# A helical minibinder against the chaperone NapD

NapD is a small chaperone that assists the maturation of periplasmic nitrate reductase, and the version considered here comes from Hyphomicrobiales. The site lies mainly on its β-strands, where aliphatic and aromatic side chains are interspersed with polar and charged ones.

Target sequence: MNATVHIASLLVHARAEAISQVERNLLAIDGAEIAHSDEQGRLIVTLETANEAEIVQALTDIQLLTGVVSASLVYHQTDGAPEAAPTSLQGDIK

Starting binder, 88 residues: SNIYPLLIILNVKVLKKFKKRGMSSRIIAKALEMLLEVFDEAEEGYEEFDPEEALEILDEIEKAVAEDPEAKEKAEEAKSRAKEVLAQ

Predicted complex (target, then binder):
Amino acid sequence: MNATVHIASLLVHARAEAISQVERNLLAIDGAEIAHSDEQGRLIVTLETANEAEIVQALTDIQLLTGVVSASLVYHQTDGAPEAAPTSLQGDIK
Amino acid sequence: SNIYPLLIILNVKVLKKFKKRGMSSRIIAKALEMLLEVFDEAEEGYEEFDPEEALEILDEIEKAVAEDPEAKEKAEEAKSRAKEVLAQ
Repeated sequence: MNATVHIASLLVHARAEAISQVERNLLAIDGAEIAHSDEQGRLIVTLETANEAEIVQALTDIQLLTGVVSASLVYHQTDGAPEAAPTSLQGDIK
Repeated sequence: SNIYPLLIILNVKVLKKFKKRGMSSRIIAKALEMLLEVFDEAEEGYEEFDPEEALEILDEIEKAVAEDPEAKEKAEEAKSRAKEVLAQ
């Protein structure tokens, strides 16, 4: 395994009745952690992956989970500086 | 609904993960910069944000970057912004 790690943050919206199921399925994804979950079905998920393609795959898998209304990539940073927090993505919080 | 409280939570949790991974103070400073931008854009609606939890994490971050003046200054500013929310 190389030393580079990609760290990303996702905003996930689940249907209220599916929150627990979505949480369980999120925790089954390698490198995923749930940083926030509320009764309105809004979740913050962090990912650690070996490369950017794995972030895209995880985002796609999450978007297809039963009970997930939407999932968006909000933040992406690499460990080890070749791609520091990107200046070009600085305004993409919206 | 207002997304800025969630974005504040997101950025604070990212900082905690970066500290756990031992990321450089330069990377942490850039993450702190993002958090401050979210605070600047937020005008109201801090209902989901727990400023006490955020202050605990930011205090740990400030100590972790104490030898980098730029990062330390940003961490201090982020703590001040979280304290303003707590006072509301």

All structures and outcomes described here are computed predictions, and none comes from an experiment. Each round makes one or more substitutions in the best design so far, called the reference, and is judged against it. The first reference is the starting binder, which cannot be placed on NapD with confidence.

## Helix 1 and the strand surface

Round 1 combines L6S and R21E in helix 1 with A31L in helix 2, and predicted affinity decreases. Neither version of the binder has a reliable position on the target, so contacts cannot explain the difference. The starting binder remains the reference.

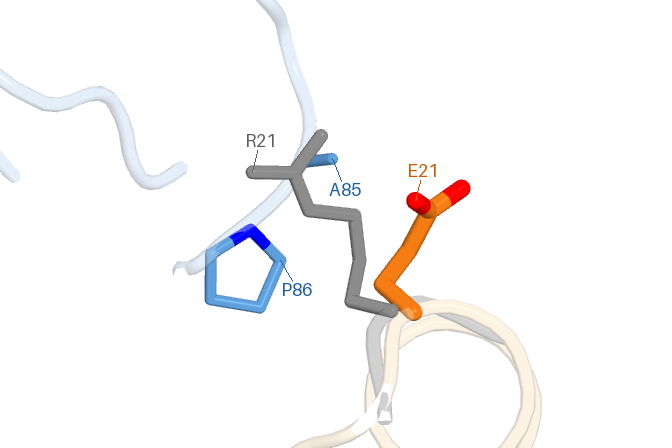
R21E near target Ala85 and Pro86, with the old binder laid onto the new pose; the old side chain is gray, the new one orange and the target's residues blue. Each close-up shows one of several predicted models, with close polar atoms joined by dashes; some don't hold up in repeat predictions, and the text doesn't count them.

Round 2 makes K13Y and F18L, both in helix 1, and the pair is expected to enhance affinity. The binder now takes up a defined position, with its Tyr13 against target Ala35 and its Leu18 against target Ile7. Removing a charge beside alanine may help, as may offering isoleucine a smaller aliphatic partner, but the two effects cannot be separated. Both substitutions enter the reference.

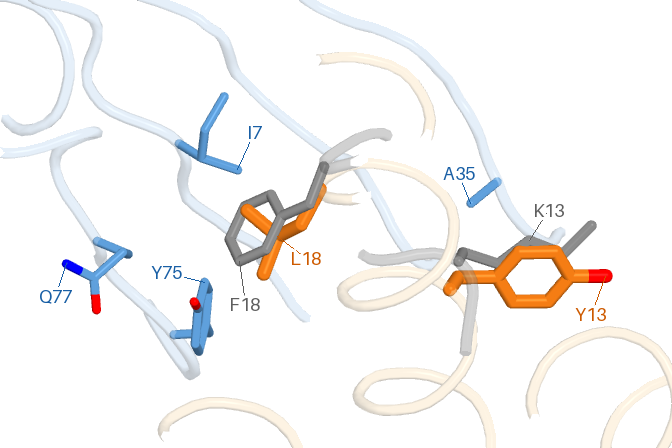
F18L and K13Y, with target Ile7, Ala35, Tyr75 and Gln77.

In round 3, R81K in helix 4 leaves predicted affinity about the same. Neither basic side chain makes lasting contact with NapD. Elsewhere, binder Leu6 gains packing against target Leu11, while binder Ser1 loses a hydrogen bond to target Arg42 and binder Leu18 draws away from target Ile7. The reference keeps Arg81.

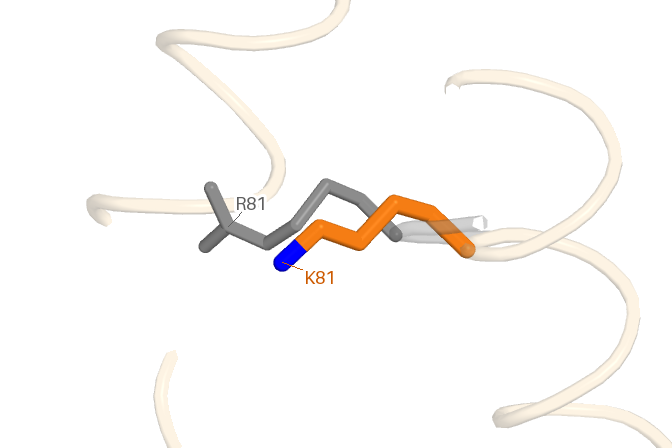
R81K, with no target residue close enough to be drawn.

Round 4 pairs L10M with A31I, and predicted affinity decreases sharply. In the reference, binder Leu10 nestles among target Ser9, Ile44 and Val74, while binder Ala31 only grazes target Tyr75. The variant has no dependable binding mode. The longer, more flexible methionine may fit poorly, or isoleucine may crowd a space that suits alanine. Neither is kept.

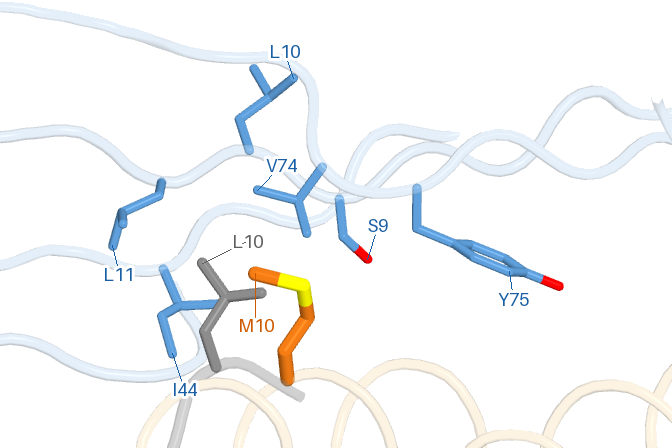
L10M among target Ser9, Leu10, Leu11, Ile44, Val74 and Tyr75.

## Around target Asp38, Ala35 and Ile7

Round 5 reverses a charge in a binder loop with E48R, which is expected to reduce affinity. Binder Glu48 hydrogen-bonds to target Gln40 but lies near the like charge of target Asp38. Arginine might seem a natural partner for that aspartate, yet the modelled placement becomes uncertain. Target Arg42 is also nearby, so the substitution may exchange one repulsion for another. The reference is unchanged.

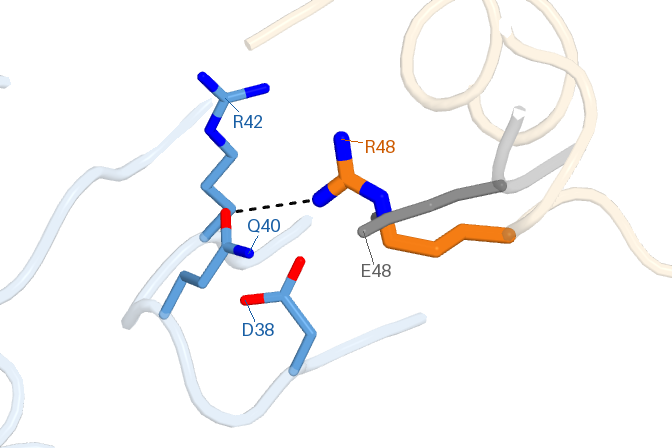
Binder substitution E48R beside target Asp38, Gln40 and Arg42.

With Y13H in round 6, predicted affinity increases. Binder His13 rests on target Ala35, just as tyrosine does, and binder Glu48 no longer sits close to target Asp38. The smaller ring may let the helix settle in a way that eases this repulsion, although the contact at position 13 does not itself explain the gain. His13 is carried forward.

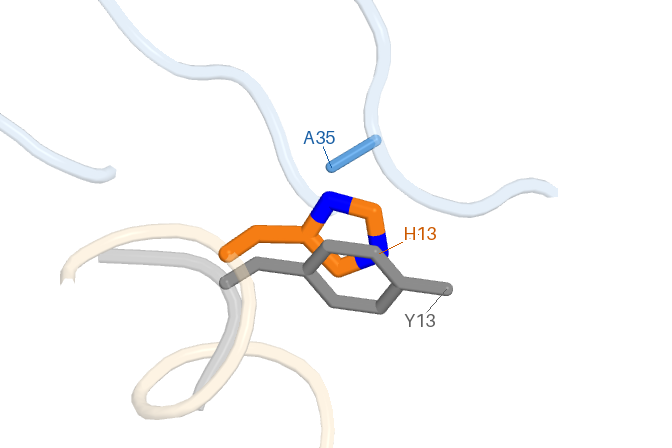
Y13H next to target Ala35.

Round 7 introduces L18F and A31K, which together are expected to reduce affinity greatly. Binder Leu18 at this stage lightly brushes target Ile7, Tyr75 and Gln77, and binder Ala31 has no persistent partner. After the change, no clear docking arrangement emerges. The starting binder also has Phe18 and the same uncertainty, which suggests that the ring is too bulky here, but the new lysine could equally be responsible. Both are discarded.

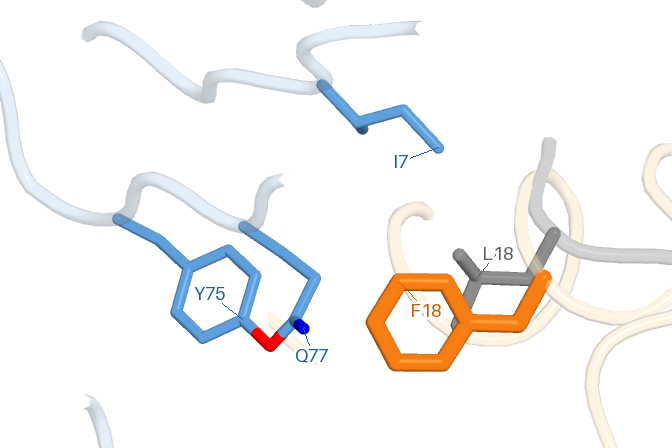
L18F with target Ile7, Tyr75 and Gln77.

Round 8 tests L10I with H13K, and the result is a large decrease in predicted affinity. The reference sets Leu10 against target Ser9, Ile44 and Val74 and His13 against target Ala35, whereas the variant cannot be positioned reliably. Isoleucine branches closer to the backbone than leucine, and lysine returns a charge to the vicinity of a nonpolar methyl group. Either could disturb the fit, and neither is retained.

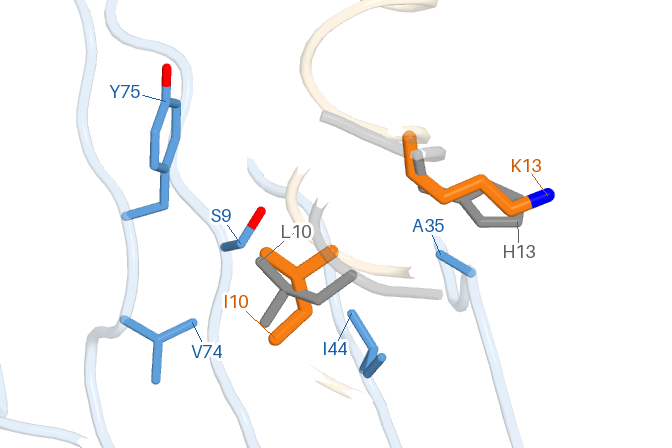
L10I and H13K, with target Ser9, Ala35, Ile44, Val74 and Tyr75.

## Target Tyr75 and the periphery

Round 9 makes the single substitution N11Y in helix 1, and predicted affinity increases greatly. Binder Asn11 has no stable contact with the target, but Tyr11 reaches target Tyr75 and packs against it. Binder Leu18 now meets Tyr75 too, while binder Arg21 and Met23 give up their packing on target Ile7 and binder Glu48 again approaches target Asp38. Covering the target's aromatic ring plausibly outweighs these costs. Tyr11 joins the reference.

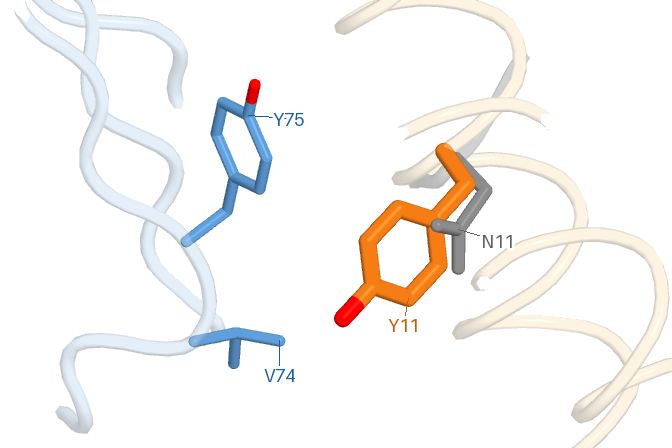
N11Y beside target Val74 and Tyr75.

Round 10 places A66E in a loop and L86K in helix 4, with essentially no change in predicted affinity. Neither binder position engages NapD before or after, so the added charges appear to have little bearing on recognition. They are not adopted.

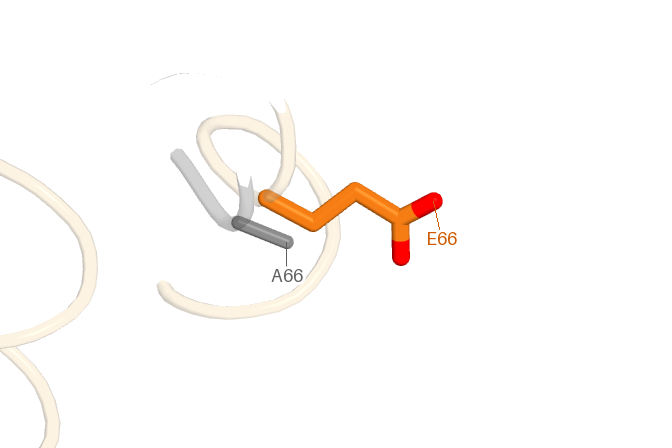
A66E, which has no target residue near enough to be shown.

Round 11 brings together V38A, E48I and S80A, a combination expected to enhance affinity. In the reference, binder Glu48 forms a salt bridge with target Arg42 while lying close to target Asp38. Ile48 gives up both the attraction and the repulsion, and only skims target His36, Asp38 and Arg42. A neutral residue may suit this patch of mixed charge better than either glutamate or arginine. Binder positions 38 and 80 make no steady target contact, but alanine favors helices and could contribute through the fold. Although binder Met34 loses its packing against target Tyr75, all three substitutions are carried forward.

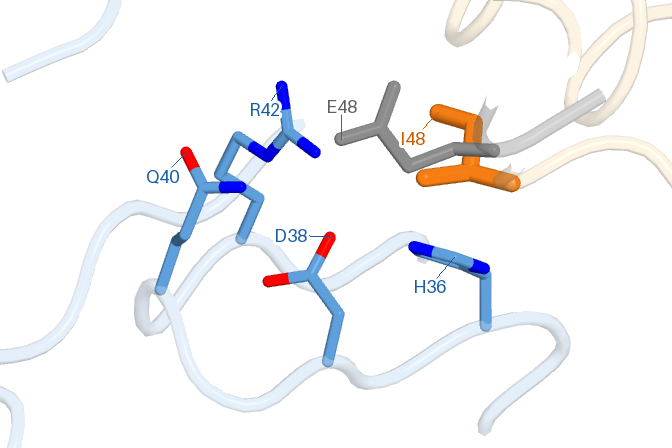
Binder substitution E48I with target His36, Asp38, Gln40 and Arg42.

In round 12, Y11K and M23R produce a steep decrease in predicted affinity. Beforehand, binder Tyr11 lies against target Tyr75, and binder Met23, in the loop after helix 1, lies against target Thr78 and Asp79. With both replaced by cationic residues, the binder has no well-defined position. Loss of the aromatic contact is a likely contributor in view of round 9, though the part played by arginine is unresolved. The reference stands.

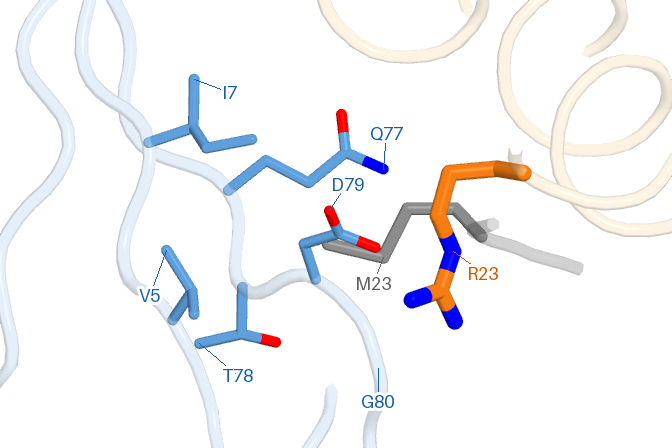
M23R with target Val5, Ile7, Gln77, Thr78, Asp79 and Gly80.

## Along helix 1 and the adjoining loop

Round 13 combines H13I and K17R, and is expected to reduce affinity. Binder Ile13 keeps the contact with target Ala35 and adds target Ile44, and binder Met34 regains target Tyr75. Binder Arg17 preserves the salt bridges that lysine makes with target Glu33 and Glu48, and hydrogen-bonds to target Thr46. However, it lacks lysine's packing against target Ile7, Thr46 and Glu48. The hydrocarbon stem of lysine may therefore matter alongside its charge, although the loss of histidine could also account for the result. Neither substitution is kept.

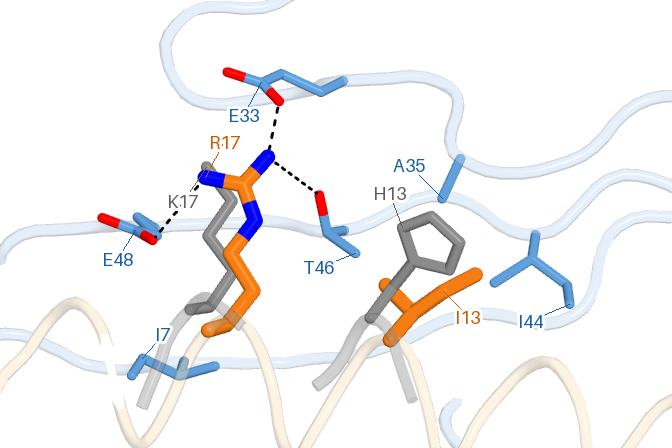
K17R and H13I, with target Ile7, Glu33, Ala35, Ile44, Thr46 and Glu48.

Round 14 tries L7S alone, and predicted affinity decreases sharply. Binder Leu7 makes only glancing contact with target Leu11 and Val74. Serine loses this, while binder Met34 gains packing on target Tyr75. Such small changes do not explain so large an effect. Leucine may support helix 1 or shield neighboring contacts from water, and it stays in the reference.

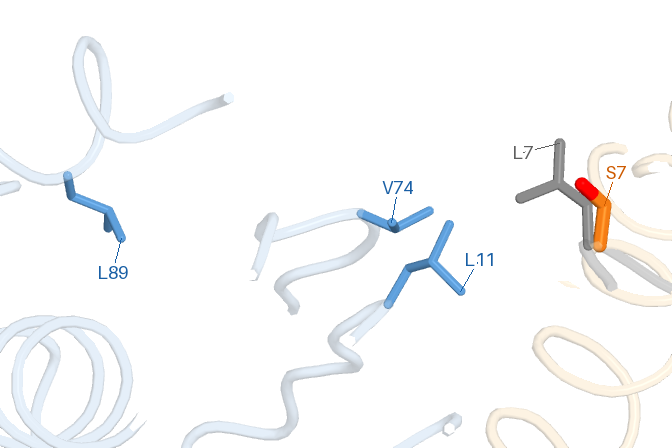
L7S near target Leu11, Val74 and Leu89.

The substitutions of round 15, L6F and M23W, are expected to reduce affinity greatly. Binder Leu6 sits against target Arg42 and Ile44, whereas Phe6 keeps Arg42 and trades Ile44 for His36. Binder Trp23 retains methionine's partners, target Thr78 and Asp79, and spreads onto target Val5, Ile7 and Gln77. Meanwhile, binder Leu18 loses its packing against target Tyr75 and Gln77. The larger rings seem to gain surface by displacing better-fitting contacts, though neither can be blamed alone. Both are set aside.

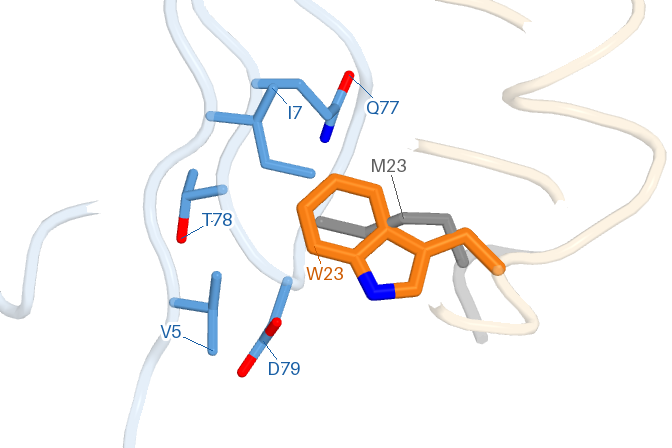
M23W with target Val5, Ile7, Gln77, Thr78 and Asp79.

Round 16 applies Y4A, L10F and V14L, and predicted affinity decreases by a wide margin. Binder Tyr4 has no regular target partner, but binder Leu10 fits among target Ser9, Leu11, Ile44 and Val74, and binder Val14 meets target Tyr75. The variant has no trustworthy placement. Enlarging both contacting side chains may hold the helix off the strands, although an effect of Y4A cannot be excluded. None of the substitutions is kept.

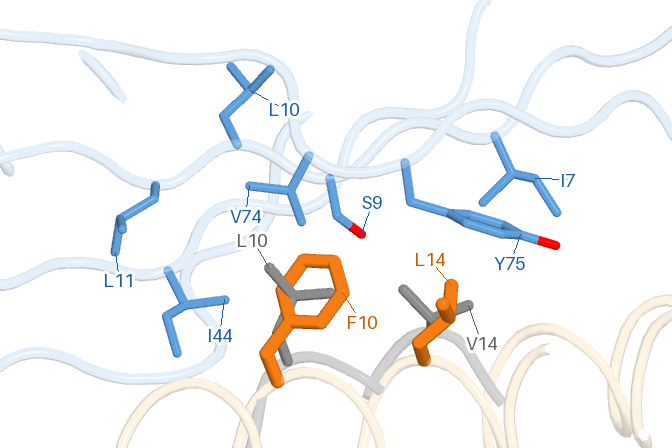
L10F and V14L, with target Ile7, Ser9, Leu10, Leu11, Ile44, Val74 and Tyr75.

Round 17 makes L10Q on its own, which is expected to reduce affinity. Binder Gln10 still packs against target Ser9, Ile44 and Val74 and adds a hydrogen bond to Ser9, but it loses leucine's contact with target Leu11. The hydrogen bond probably fails to repay the cost of burying an amide in largely nonpolar surroundings. The binder keeps Leu10.

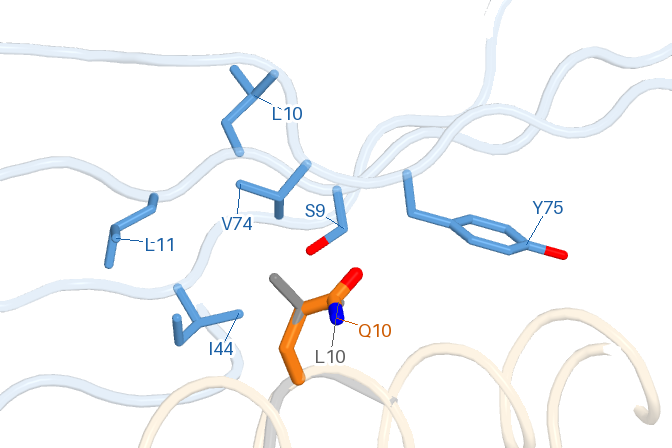
Binder substitution L10Q among target Ser9, Leu10, Leu11, Ile44, Val74 and Tyr75.

## The interface as a whole

The best design overall is the reference established in round 11. It differs from the start by N11Y, K13H, F18L, V38A, E48I and S80A. Its predicted affinity is far higher, and its interface is modelled with confidence.

Final binder: SNIYPLLIILYVHVLKKLKKRGMSSRIIAKALEMLLEAFDEAEEGYEIFDPEEALEILDEIEKAVAEDPEAKEKAEEAKARAKEVLAQ

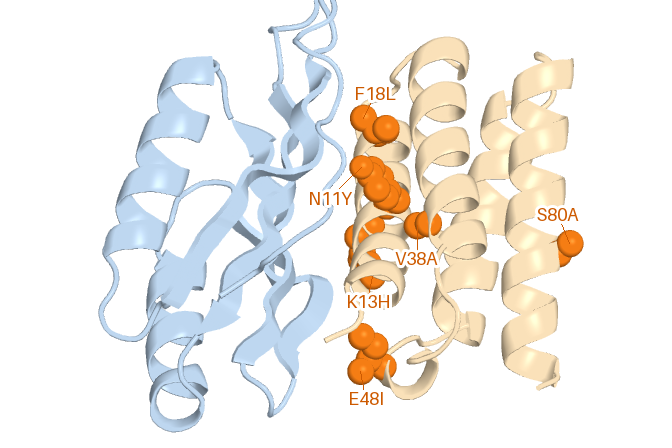
The whole final complex, with the target pale blue, the binder pale orange and the side chains that differ from the start as orange spheres.

The predictions favor a helix that lays medium-sized aliphatic side chains across the strands of NapD. Binder Ile3, Leu6, Ile9 and Leu10 cover the region around target Leu11, Ile44 and Val74. Leucine is preferred to glutamine at position 10, and designs with methionine, isoleucine or phenylalanine there all fare far worse, though each carries other substitutions. Binder Leu7 is strongly preferred to serine despite its marginal contact.

Around target Tyr75, the favored arrangement is an aromatic Tyr11 on the binder, the clearest single gain, accompanied by Val14 and Leu18. At binder position 13, histidine does better than tyrosine against target Ala35. Binder Lys17 combines packing with salt bridges to target Glu33 and Glu48, and binder Arg21 also pairs with target Glu48. Binder Met23 and Ile27 extend the interface over target Gln77 to Asp79, and an uncharged residue appears to suit binder position 48.

The predictions argue against polar replacements for the binder's leucines at 7 and 10. Less directly, they argue against lysine at binder positions 11 and 13 and extra bulk at 6, 10, 14, 18 and 23. On this surface, an added contact or hydrogen bond is no assurance of higher predicted affinity when existing packing is lost with it.